The target is a polyketide cyclase from Micrococcales, and the sequence shown may be one domain of it.

Target sequence: MKRSGSIVIEQPAGAVFAFLAAVGNETSWRDSVTGSGYVGGGAAAAGTAGYTEVSMGGKQVRMDWRIRSFEPGRHVSWQLTGGPWRGGGAYTVRPLNDGTEVTADLEVRLSGALRLLEPVLGFQLGRGLRADLARLRRLLVVPAN

Starting binder, 89 residues: NKIKKKRKKIIKKAKKIVKKFKKYVDSNEKLSEEEMEKLSEELIEVILEALELLKEIGNKEFAELFDEEMMDLLEKISEYFIVLKLQNQ

Here is the predicted structure of the unmutated complex.
Amino acid sequence: MKRSGSIVIEQPAGAVFAFLAAVGNETSWRDSVTGSGYVGGGAAAAGTAGYTEVSMGGKQVRMDWRIRSFEPGRHVSWQLTGGPWRGGGAYTVRPLNDGTEVTADLEVRLSGALRLLEPVLGFQLGRGLRADLARLRRLLVVPAN
Amino acid sequence: NKIKKKRKKIIKKAKKIVKKFKKYVDSNEKLSEEEMEKLSEELIEVILEALELLKEIGNKEFAELFDEEMMDLLEKISEYFIVLKLQNQ
Repeated sequence: MKRSGSIVIEQPAGAVFAFLAAVGNETSWRDSVTGSGYVGGGAAAAGTAGYTEVSMGGKQVRMDWRIRSFEPGRHVSWQLTGGPWRGGGAYTVRPLNDGTEVTADLEVRLSGALRLLEPVLGFQLGRGLRADLARLRRLLVVPAN
Repeated sequence: NKIKKKRKKIIKKAKKIVKKFKKYVDSNEKLSEEEMEKLSEELIEVILEALELLKEIGNKEFAELFDEEMMDLLEKISEYFIVLKLQNQ
């Protein structure tokens, strides 16, 4: 199943994308993410391997992924290569006059009997994505005071 | 009224299943293939009951009946089951 969300962040596109591409930052804005990084200290580029660790049911679950496409300042996509499910995602930024539109696309593919969970997990993925994007905006936008 | 009763029954089942699955996850207990199949059947039953309720109420009533409590329980069941599958591979 696939879910998509968008938000406008009042920061320059280059800064927003740089934050997203530093995947270790996901612990600060993605709920349940406890760790993320590029394997071997690599940098964002097509083919670069990475990992994400999430808290699920009180346990730590690891997902492995690889960058599929990378357009500096604009777009990054990845494909899951290891973990409890397959799929992938993408972050796309679009400059606006007064900020940046961030679009997050997520795909989860379950197998076997677990496919019956897709309606529930798909609904929660969409809700979680919107909440995470709101958290990202709050993190990147300096409060006016 | 009838739909409220079905929701309440699903909530009650889901709470029991969450408690059972959480116990196995927390204990790190290794389960046989037969035991895992039985847990899978319990999961499938409650998910199918929830999907049947969803078909009866249409899209507009979804937010009222599949509220935070219902969706949190279904998510927890799904997450615990995934962890159980990983622990028993």

Structures and binding effects alike are computed from models, and none of them has been tested in an experiment.

Predicted affinity for the Glu68Gln mutant goes down sharply. The comparison is with the reference, meaning the best design so far, which at this point is the starting binder. Glu68 sits on the binder's helix 4 and makes only slight contact with the target's Arg127. Gln68 is nearly the same size but has no charge, and the model no longer places it with confidence. Losing a negative charge near a positive arginine probably hurts, though so light a contact doesn't fully explain so large a drop. The reference keeps Glu68.

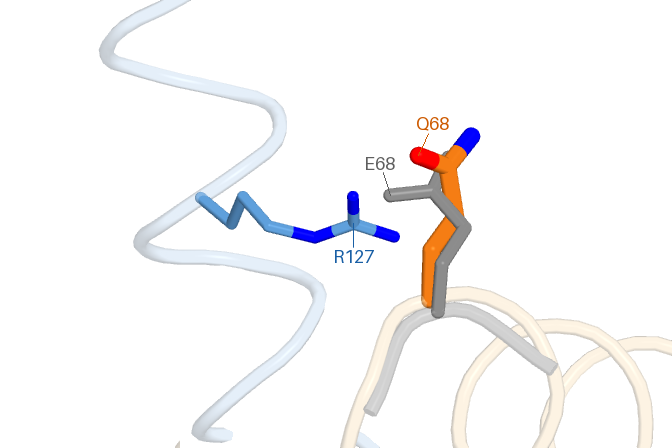
Close-up of Glu68Gln with the target's Arg127; the old side chain is gray, the new one orange and the target blue. Here and below, any dashes link polar atoms that lie close in one sampled model; a bond that most other predictions lack is treated as absent in the text.

With Phe62Leu installed, the binder is expected to prove roughly equivalent to the reference. Phe62, on helix 3, rests against the target's Phe123, an aromatic pair. Leu62 is smaller, has no ring and keeps no lasting contact with the target. Elsewhere, the binder's Ile47 and Leu48 now reach the target's Leu116, and Ile82 reaches Trp85. These new contacts may offset the lost one. The edit is not carried forward.

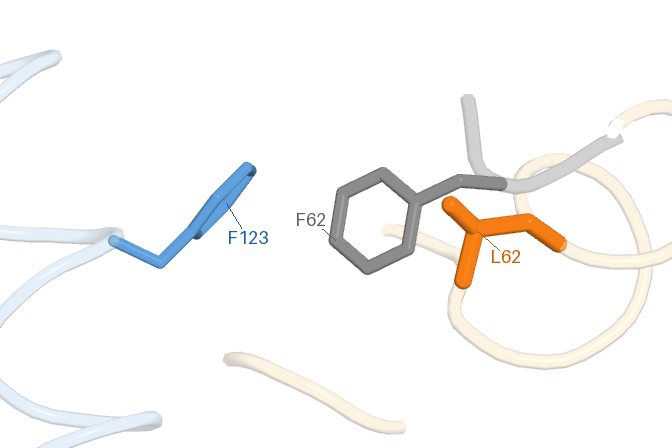
Close-up of Phe62Leu with the target's Phe123.

Next mutant: Ile47Leu, on helix 2. Predicted verdict: about neutral for binding. Ile47 packs against the target's Leu117. Leu47 keeps that contact and adds Leu116, while the binder's Ile82 picks up Trp85. Isoleucine and leucine are equally greasy and have the same number of atoms, so a small effect is unsurprising. The extra contacts bring no predicted gain, and the reference keeps Ile47.

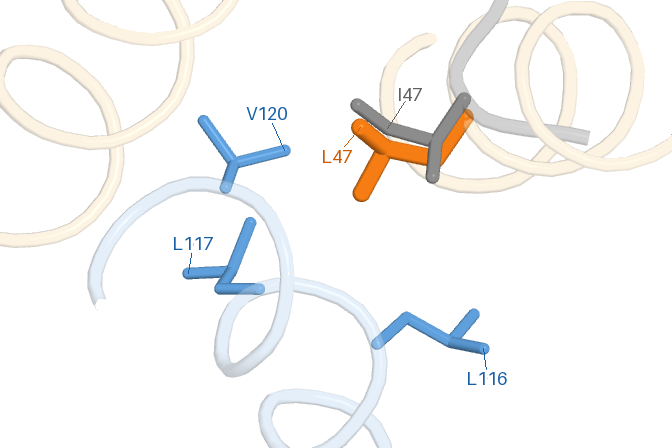
Close-up of Ile47Leu with the target's Leu116, Leu117 and Val120.

Predicted affinity for the Val25Ala mutant goes down. Val25, on helix 1, lies against the target's Lys59, and its backbone also hydrogen-bonds to that lysine. Ala25 has a much smaller side chain, and the model gives it no dependable position against the target. The likely reason is lost side-chain bulk, since valine can cover the carbon chain of a lysine better than alanine can. Val25 stays in the reference.

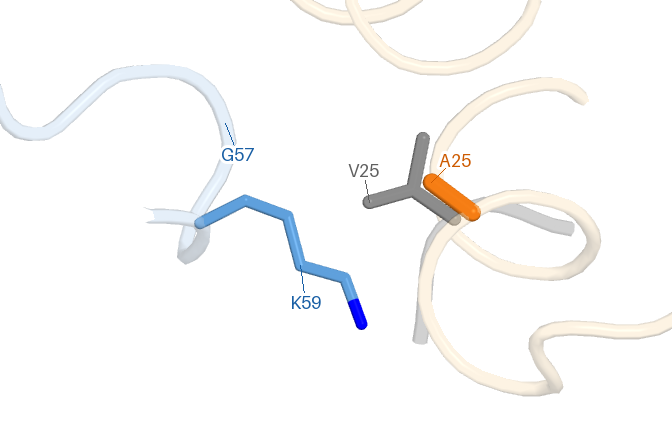
Close-up of Val25Ala with the target's Gly57 and Lys59.

With Asp72Leu installed, the binder is expected to prove about an equal of the reference. Asp72, on helix 4, only brushes the target's Gln124, and Leu72 does the same. The edit swaps a charged side chain for a greasy one, yet it creates no real contact at this spot. Further away, the binder's Ile47 gains Leu116 and Ile82 gains Trp85, while Ile44 loses Leu116. A side chain with so little contact probably has little say in binding. The reference keeps Asp72.

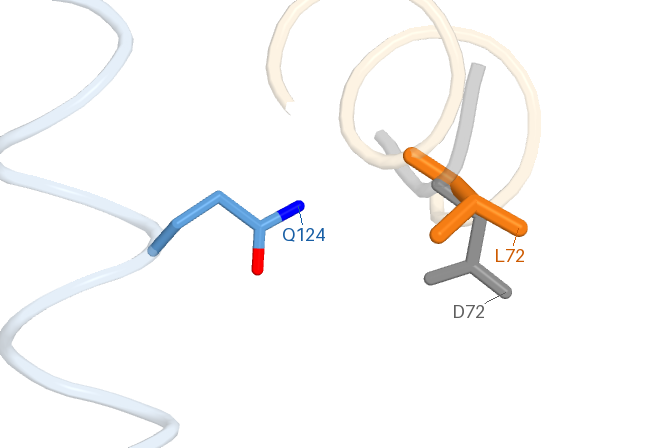
Close-up of Asp72Leu with the target's Gln124.

Next mutant: Ile44Arg, on helix 2. Predicted verdict: stabilizing for binding, by a plain margin. Ile44 packs against the target's Leu116. Arg44 is longer and positively charged, and it touches Ala113 and Leu116 only lightly. The binder's Ile82 gains Trp85, and the backbone hydrogen bond from Val25 to Lys59 disappears. The contacts don't explain the gain: Ile82 also reached Trp85 in three earlier mutants that were no better than the reference. Arg44 is carried forward, and the design containing it becomes the reference.

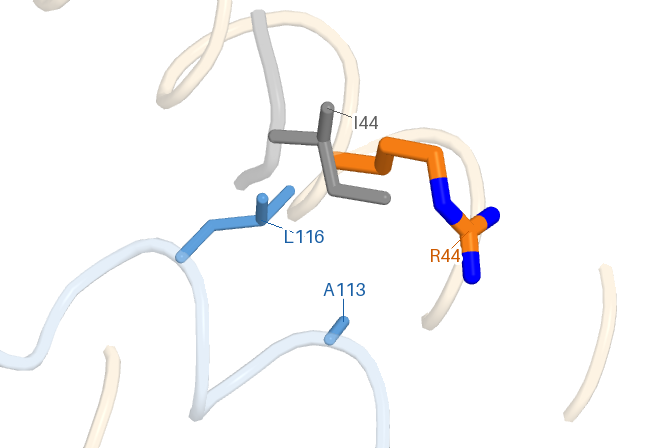
Close-up of Ile44Arg with the target's Ala113 and Leu116.

Predicted affinity for the Glu79Pro mutant goes down sharply. Glu79 is on helix 4 and packs against the target's Met56. Pro79 still does so. The model even shows new polar contacts elsewhere: the binder's Asn28 hydrogen-bonds to Lys59, and Glu75 forms a salt bridge with Arg127. The trouble is therefore more likely in the binder itself, because proline fits poorly in the middle of a helix and can disturb the residues around it. The edit is dropped.

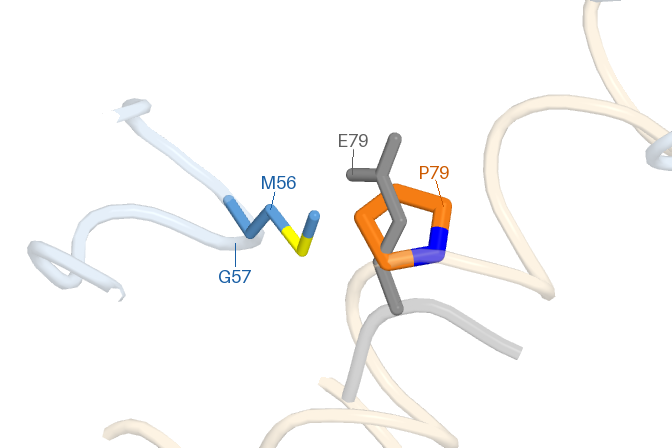
Close-up of Glu79Pro with the target's Met56 and Gly57.

With Leu43Ile installed, the binder is expected to prove much the same as the reference. Leu43, on helix 2, packs against the target's Ala113 in the current model, and Ile43 makes the same contact. The two side chains differ only in where they branch, so the greasy character of the spot is unchanged. That probably accounts for the flat result. Leu43 remains.

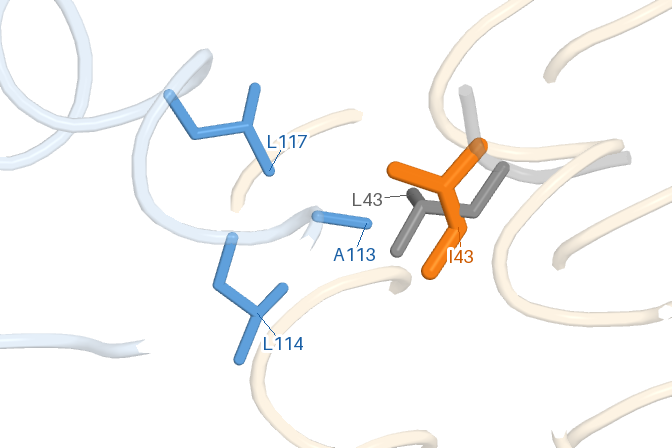
Close-up of Leu43Ile with the target's Ala113, Leu114 and Leu117.

Next mutant: Ile47Asp, a second edit at this helix 2 position. Predicted verdict: about neutral for binding. In the current reference, Ile47 packs against the target's Leu116 and Leu117. Asp47 is modeled against the same two leucines, and the binder's Phe66 gains Val120. A charged side chain facing leucines would normally be expected to cost affinity, and the contacts don't show why it doesn't here. Together with Ile47Leu, the result suggests a tolerant position. The reference keeps Ile47.

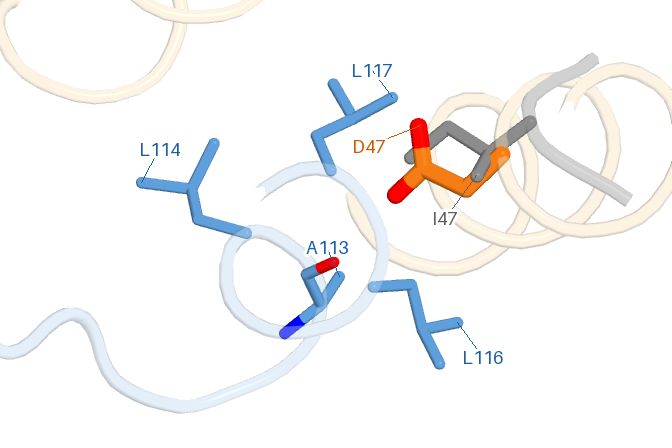
Close-up of Ile47Asp with the target's Ala113, Leu114, Leu116 and Leu117.

Predicted affinity for the Lys85Val mutant goes up by a large margin. Lys85, on helix 4, barely meets the target's Ser111. Val85 is shorter and uncharged, and it packs against Leu114 instead. The binder's Ile47 also gains Val120, while Leu74 loses it. The likely reason is that a greasy side chain suits a leucine surface better than a charged lysine does. Val85 is carried forward, so the reference now has both Arg44 and Val85.

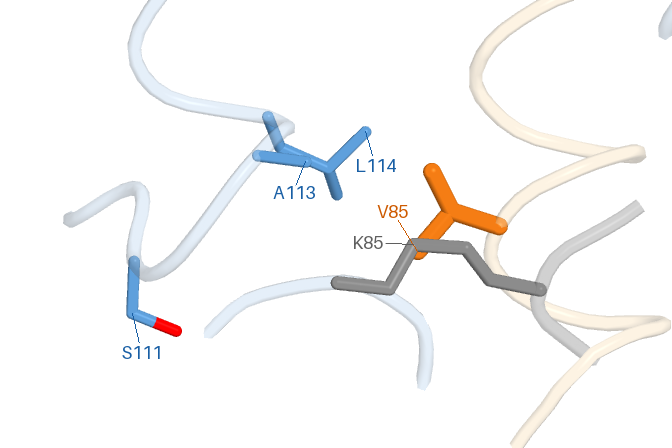
Close-up of Lys85Val with the target's Ser111, Ala113 and Leu114.

With Leu51Phe installed, the binder is expected to prove inferior to the reference. Leu51, on helix 2, packs against the target's Pro119. Phe51 holds on to Pro119 and adds Val120, so on contacts alone it looks like an improvement. The ring is bulkier than leucine's side chain, and the space here may not take it without strain. The model doesn't show that strain directly. Leu51 stays.

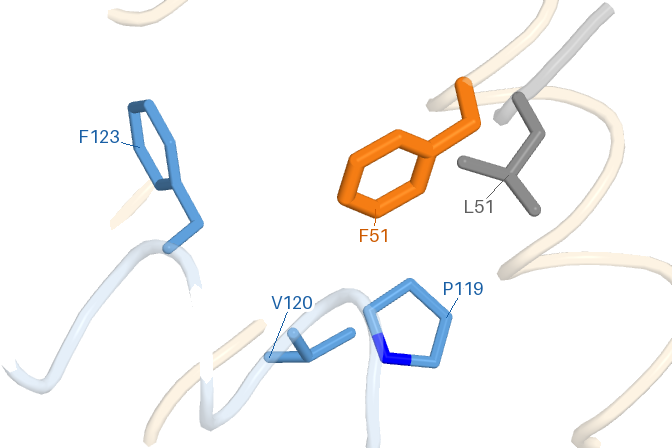
Close-up of Leu51Phe with the target's Pro119, Val120 and Phe123.

Next mutant: Leu86Met, on helix 4. Predicted verdict: about neutral for binding. Leu86 packs against the target's Val61 and Pro84, and Met86 does exactly the same. Both side chains are greasy and similar in size, which probably explains why one can replace the other. The reference keeps Leu86.

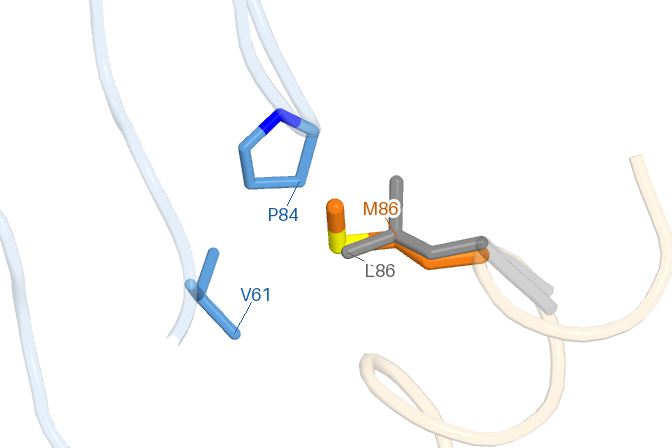
Close-up of Leu86Met with the target's Val61 and Pro84.

Predicted affinity for the Val83Ile mutant stays about the same. Val83, on helix 4, packs against the target's Met56 and Lys59. Ile83 is one carbon larger and keeps both contacts without adding another. The extra carbon seems to find nothing new to touch, which fits the lack of change. Val83 is retained.

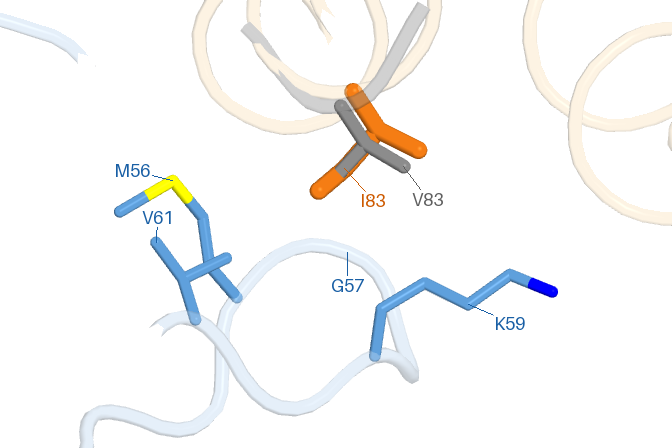
Close-up of Val83Ile with the target's Met56, Gly57, Lys59 and Val61.

With Phe81Asp installed, the binder is expected to prove far inferior to the reference. Phe81, on helix 4, packs against four target residues: Ala113, Leu114, Leu116 and Leu117. Asp81 is small and charged, and the model can't settle on a position for it at the interface. The likely cost is the loss of a large greasy side chain from a greasy patch. Phe81 stays in the reference.

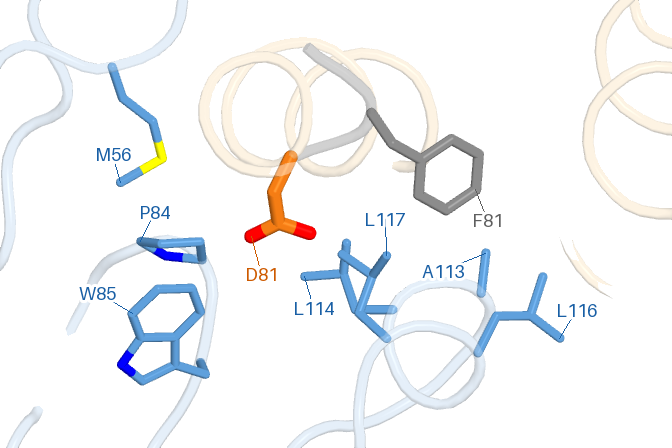
Close-up of Phe81Asp, with the mutant laid onto the earlier design's pose, and the target's Met56, Pro84, Trp85, Ala113, Leu114, Leu116 and Leu117.

Next mutant: Ser78Gly, on helix 4. Predicted verdict: strongly destabilizing for binding. Ser78 packs against the target's Leu117. Gly78 has no side chain and only grazes that leucine, and the binder's Ile47 loses its contact with Val120. Serine is small, but removing it probably leaves a gap beside Leu117. The lost contacts point the same way as the prediction, though they look modest for so large a drop. The edit is dropped.

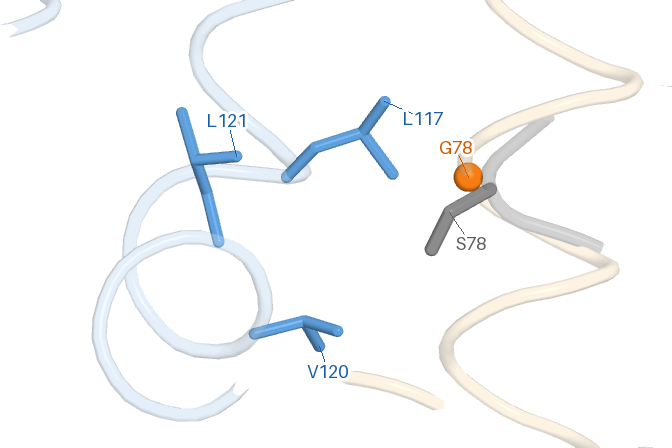
Close-up of Ser78Gly with the target's Leu117, Val120 and Leu121.

Predicted affinity for the Met71Trp mutant stays about the same. Met71, on helix 4, packs against the target's Phe123. Trp71 is much larger and covers Val120 as well. Around it, the binder's Glu64 gains Phe123, Leu74 gains Val120 and Asp72 forms a salt bridge with Arg127, while Phe62 loses Phe123. With so many additions, a gain might be expected, and the contacts don't explain why none is predicted. The reference keeps Met71.

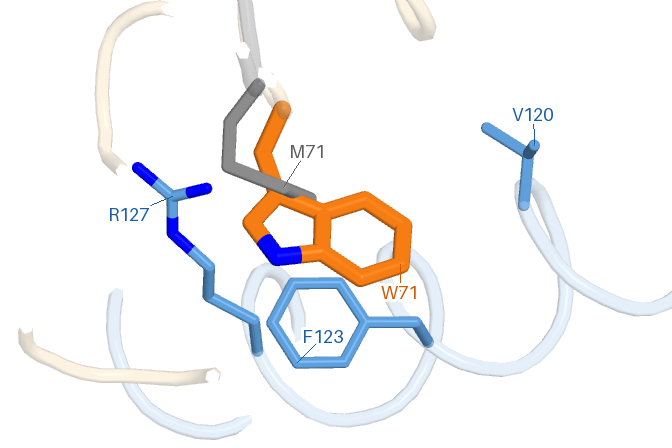
Close-up of Met71Trp with the target's Val120, Phe123 and Arg127.

With Glu79Gly installed, the binder is expected to prove roughly equivalent to the reference. In the current reference, Glu79 packs against the target's Met56, and its side chain hydrogen-bonds to the backbone of Gly57. Gly79 can only brush both. Elsewhere, the binder's Met71 gains Arg127, Val83 gains Gly57, and the backbone of Leu74 hydrogen-bonds to Gln124. These may make up for what is lost. Since the glutamate side chain appears dispensable, the earlier drop with Pro79 looks specific to proline. Glu79 remains.

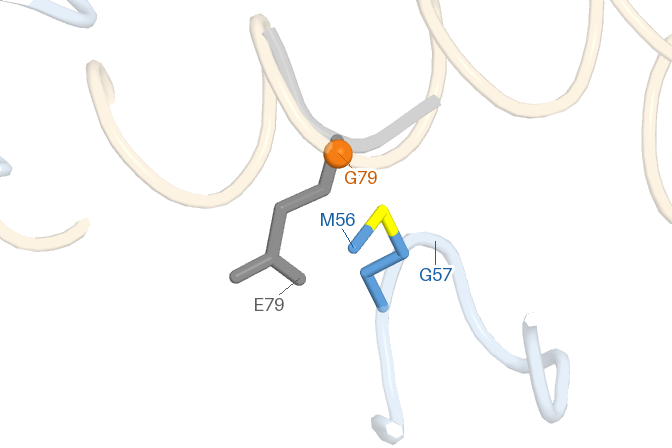
Close-up of Glu79Gly with the target's Met56 and Gly57.

Next mutant: Phe81Met, a second edit at this helix 4 position. Predicted verdict: strongly destabilizing for binding. Phe81 packs against the target's Ala113, Leu114, Leu116 and Leu117, whereas Met81 keeps only Leu114. The binder's Ile47 trades Val120 for Leu116, Leu43 loses Leu116, Leu74 gains Val120, and Glu75 hydrogen-bonds to Gln124. Methionine is greasy too, so greasiness alone doesn't seem to be enough here; the broad aromatic ring probably matters. Phe81 stays.

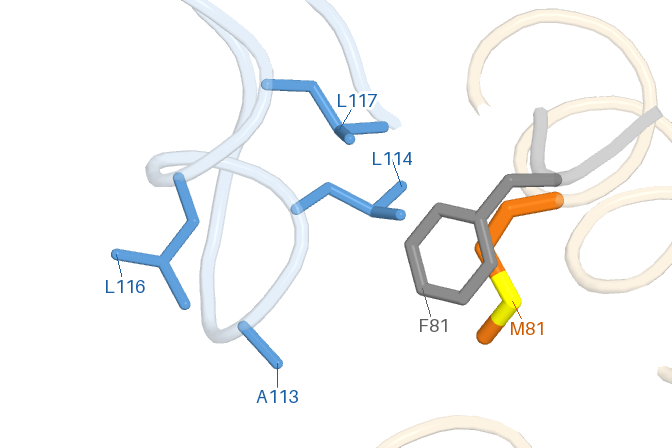
Close-up of Phe81Met with the target's Ala113, Leu114, Leu116 and Leu117.

Predicted affinity for the Leu43Phe mutant goes down sharply. In the current reference, Leu43 packs against the target's Leu116 and Leu117, and Phe43 still touches both. Nearby, however, the binder's Ser78 loses Leu117 and Phe81 loses Leu114. The larger ring may crowd its neighbors out of their places, which would fit the earlier finding that the similarly sized isoleucine is tolerated here. The reference keeps Leu43.

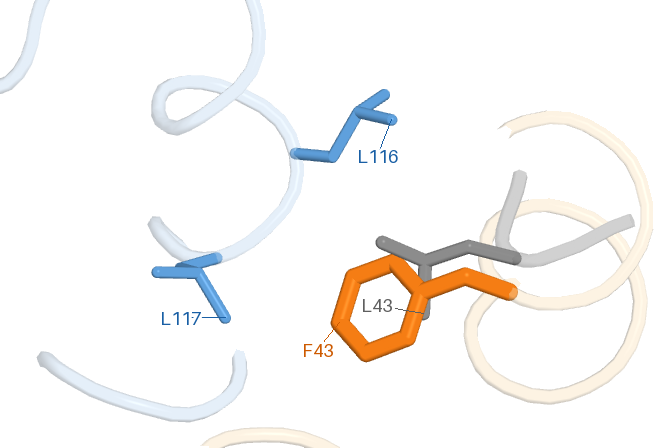
Close-up of Leu43Phe with the target's Leu116 and Leu117.

The best design overall is the starting binder with Ile44Arg and Lys85Val, and it is predicted to bind far better than the start.

Final binder: NKIKKKRKKIIKKAKKIVKKFKKYVDSNEKLSEEEMEKLSEELREVILEALELLKEIGNKEFAELFDEEMMDLLEKISEYFIVLVLQNQ

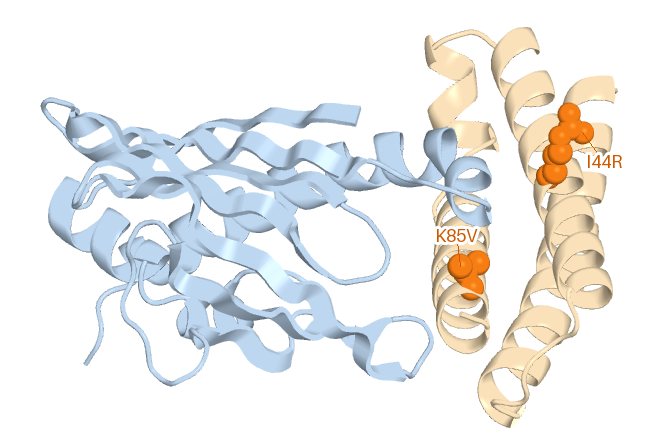
The whole final complex, with the target pale blue, the binder pale orange and the side chains that differ from the start shown as orange spheres.

The predictions favor a binder that lays a greasy face, mostly from helices 2 and 4, over the target's Ala113 to Val120 stretch. Phe81 is the clearest anchor: it covers Ala113, Leu114, Leu116 and Leu117, and neither a small charged side chain nor a flexible greasy one replaces it. Beside it, position 85 favors valine over lysine against Leu114, although this was seen only with Arg44 already in place.

Fit matters as much as greasiness. Position 43 accepts leucine or isoleucine but not phenylalanine, and position 51 favors leucine over phenylalanine, even though both rings keep their target contacts. Position 78 needs at least serine's small side chain next to Leu117, and position 25 needs valine rather than alanine against Lys59.

Some positions are more forgiving. Position 47 takes isoleucine, leucine or aspartate, 62 takes phenylalanine or leucine, 71 methionine or tryptophan, 83 valine or isoleucine, and 86 leucine or methionine. Position 72, at the edge, takes aspartate or leucine. Ile82 touches Met56, Pro84, Trp85, Leu114 and Leu117 in the final model, but no edit tests it.

Charge is best judged place by place. Glu68 is worth keeping near Arg127, and arginine is favored at position 44, for reasons the contacts leave open. At position 79, glutamate and glycine are predicted to do equally well, but proline should be avoided. Above all, an added contact is not a predicted gain in itself: several mutants here pick up new contacts and come out no better, or worse.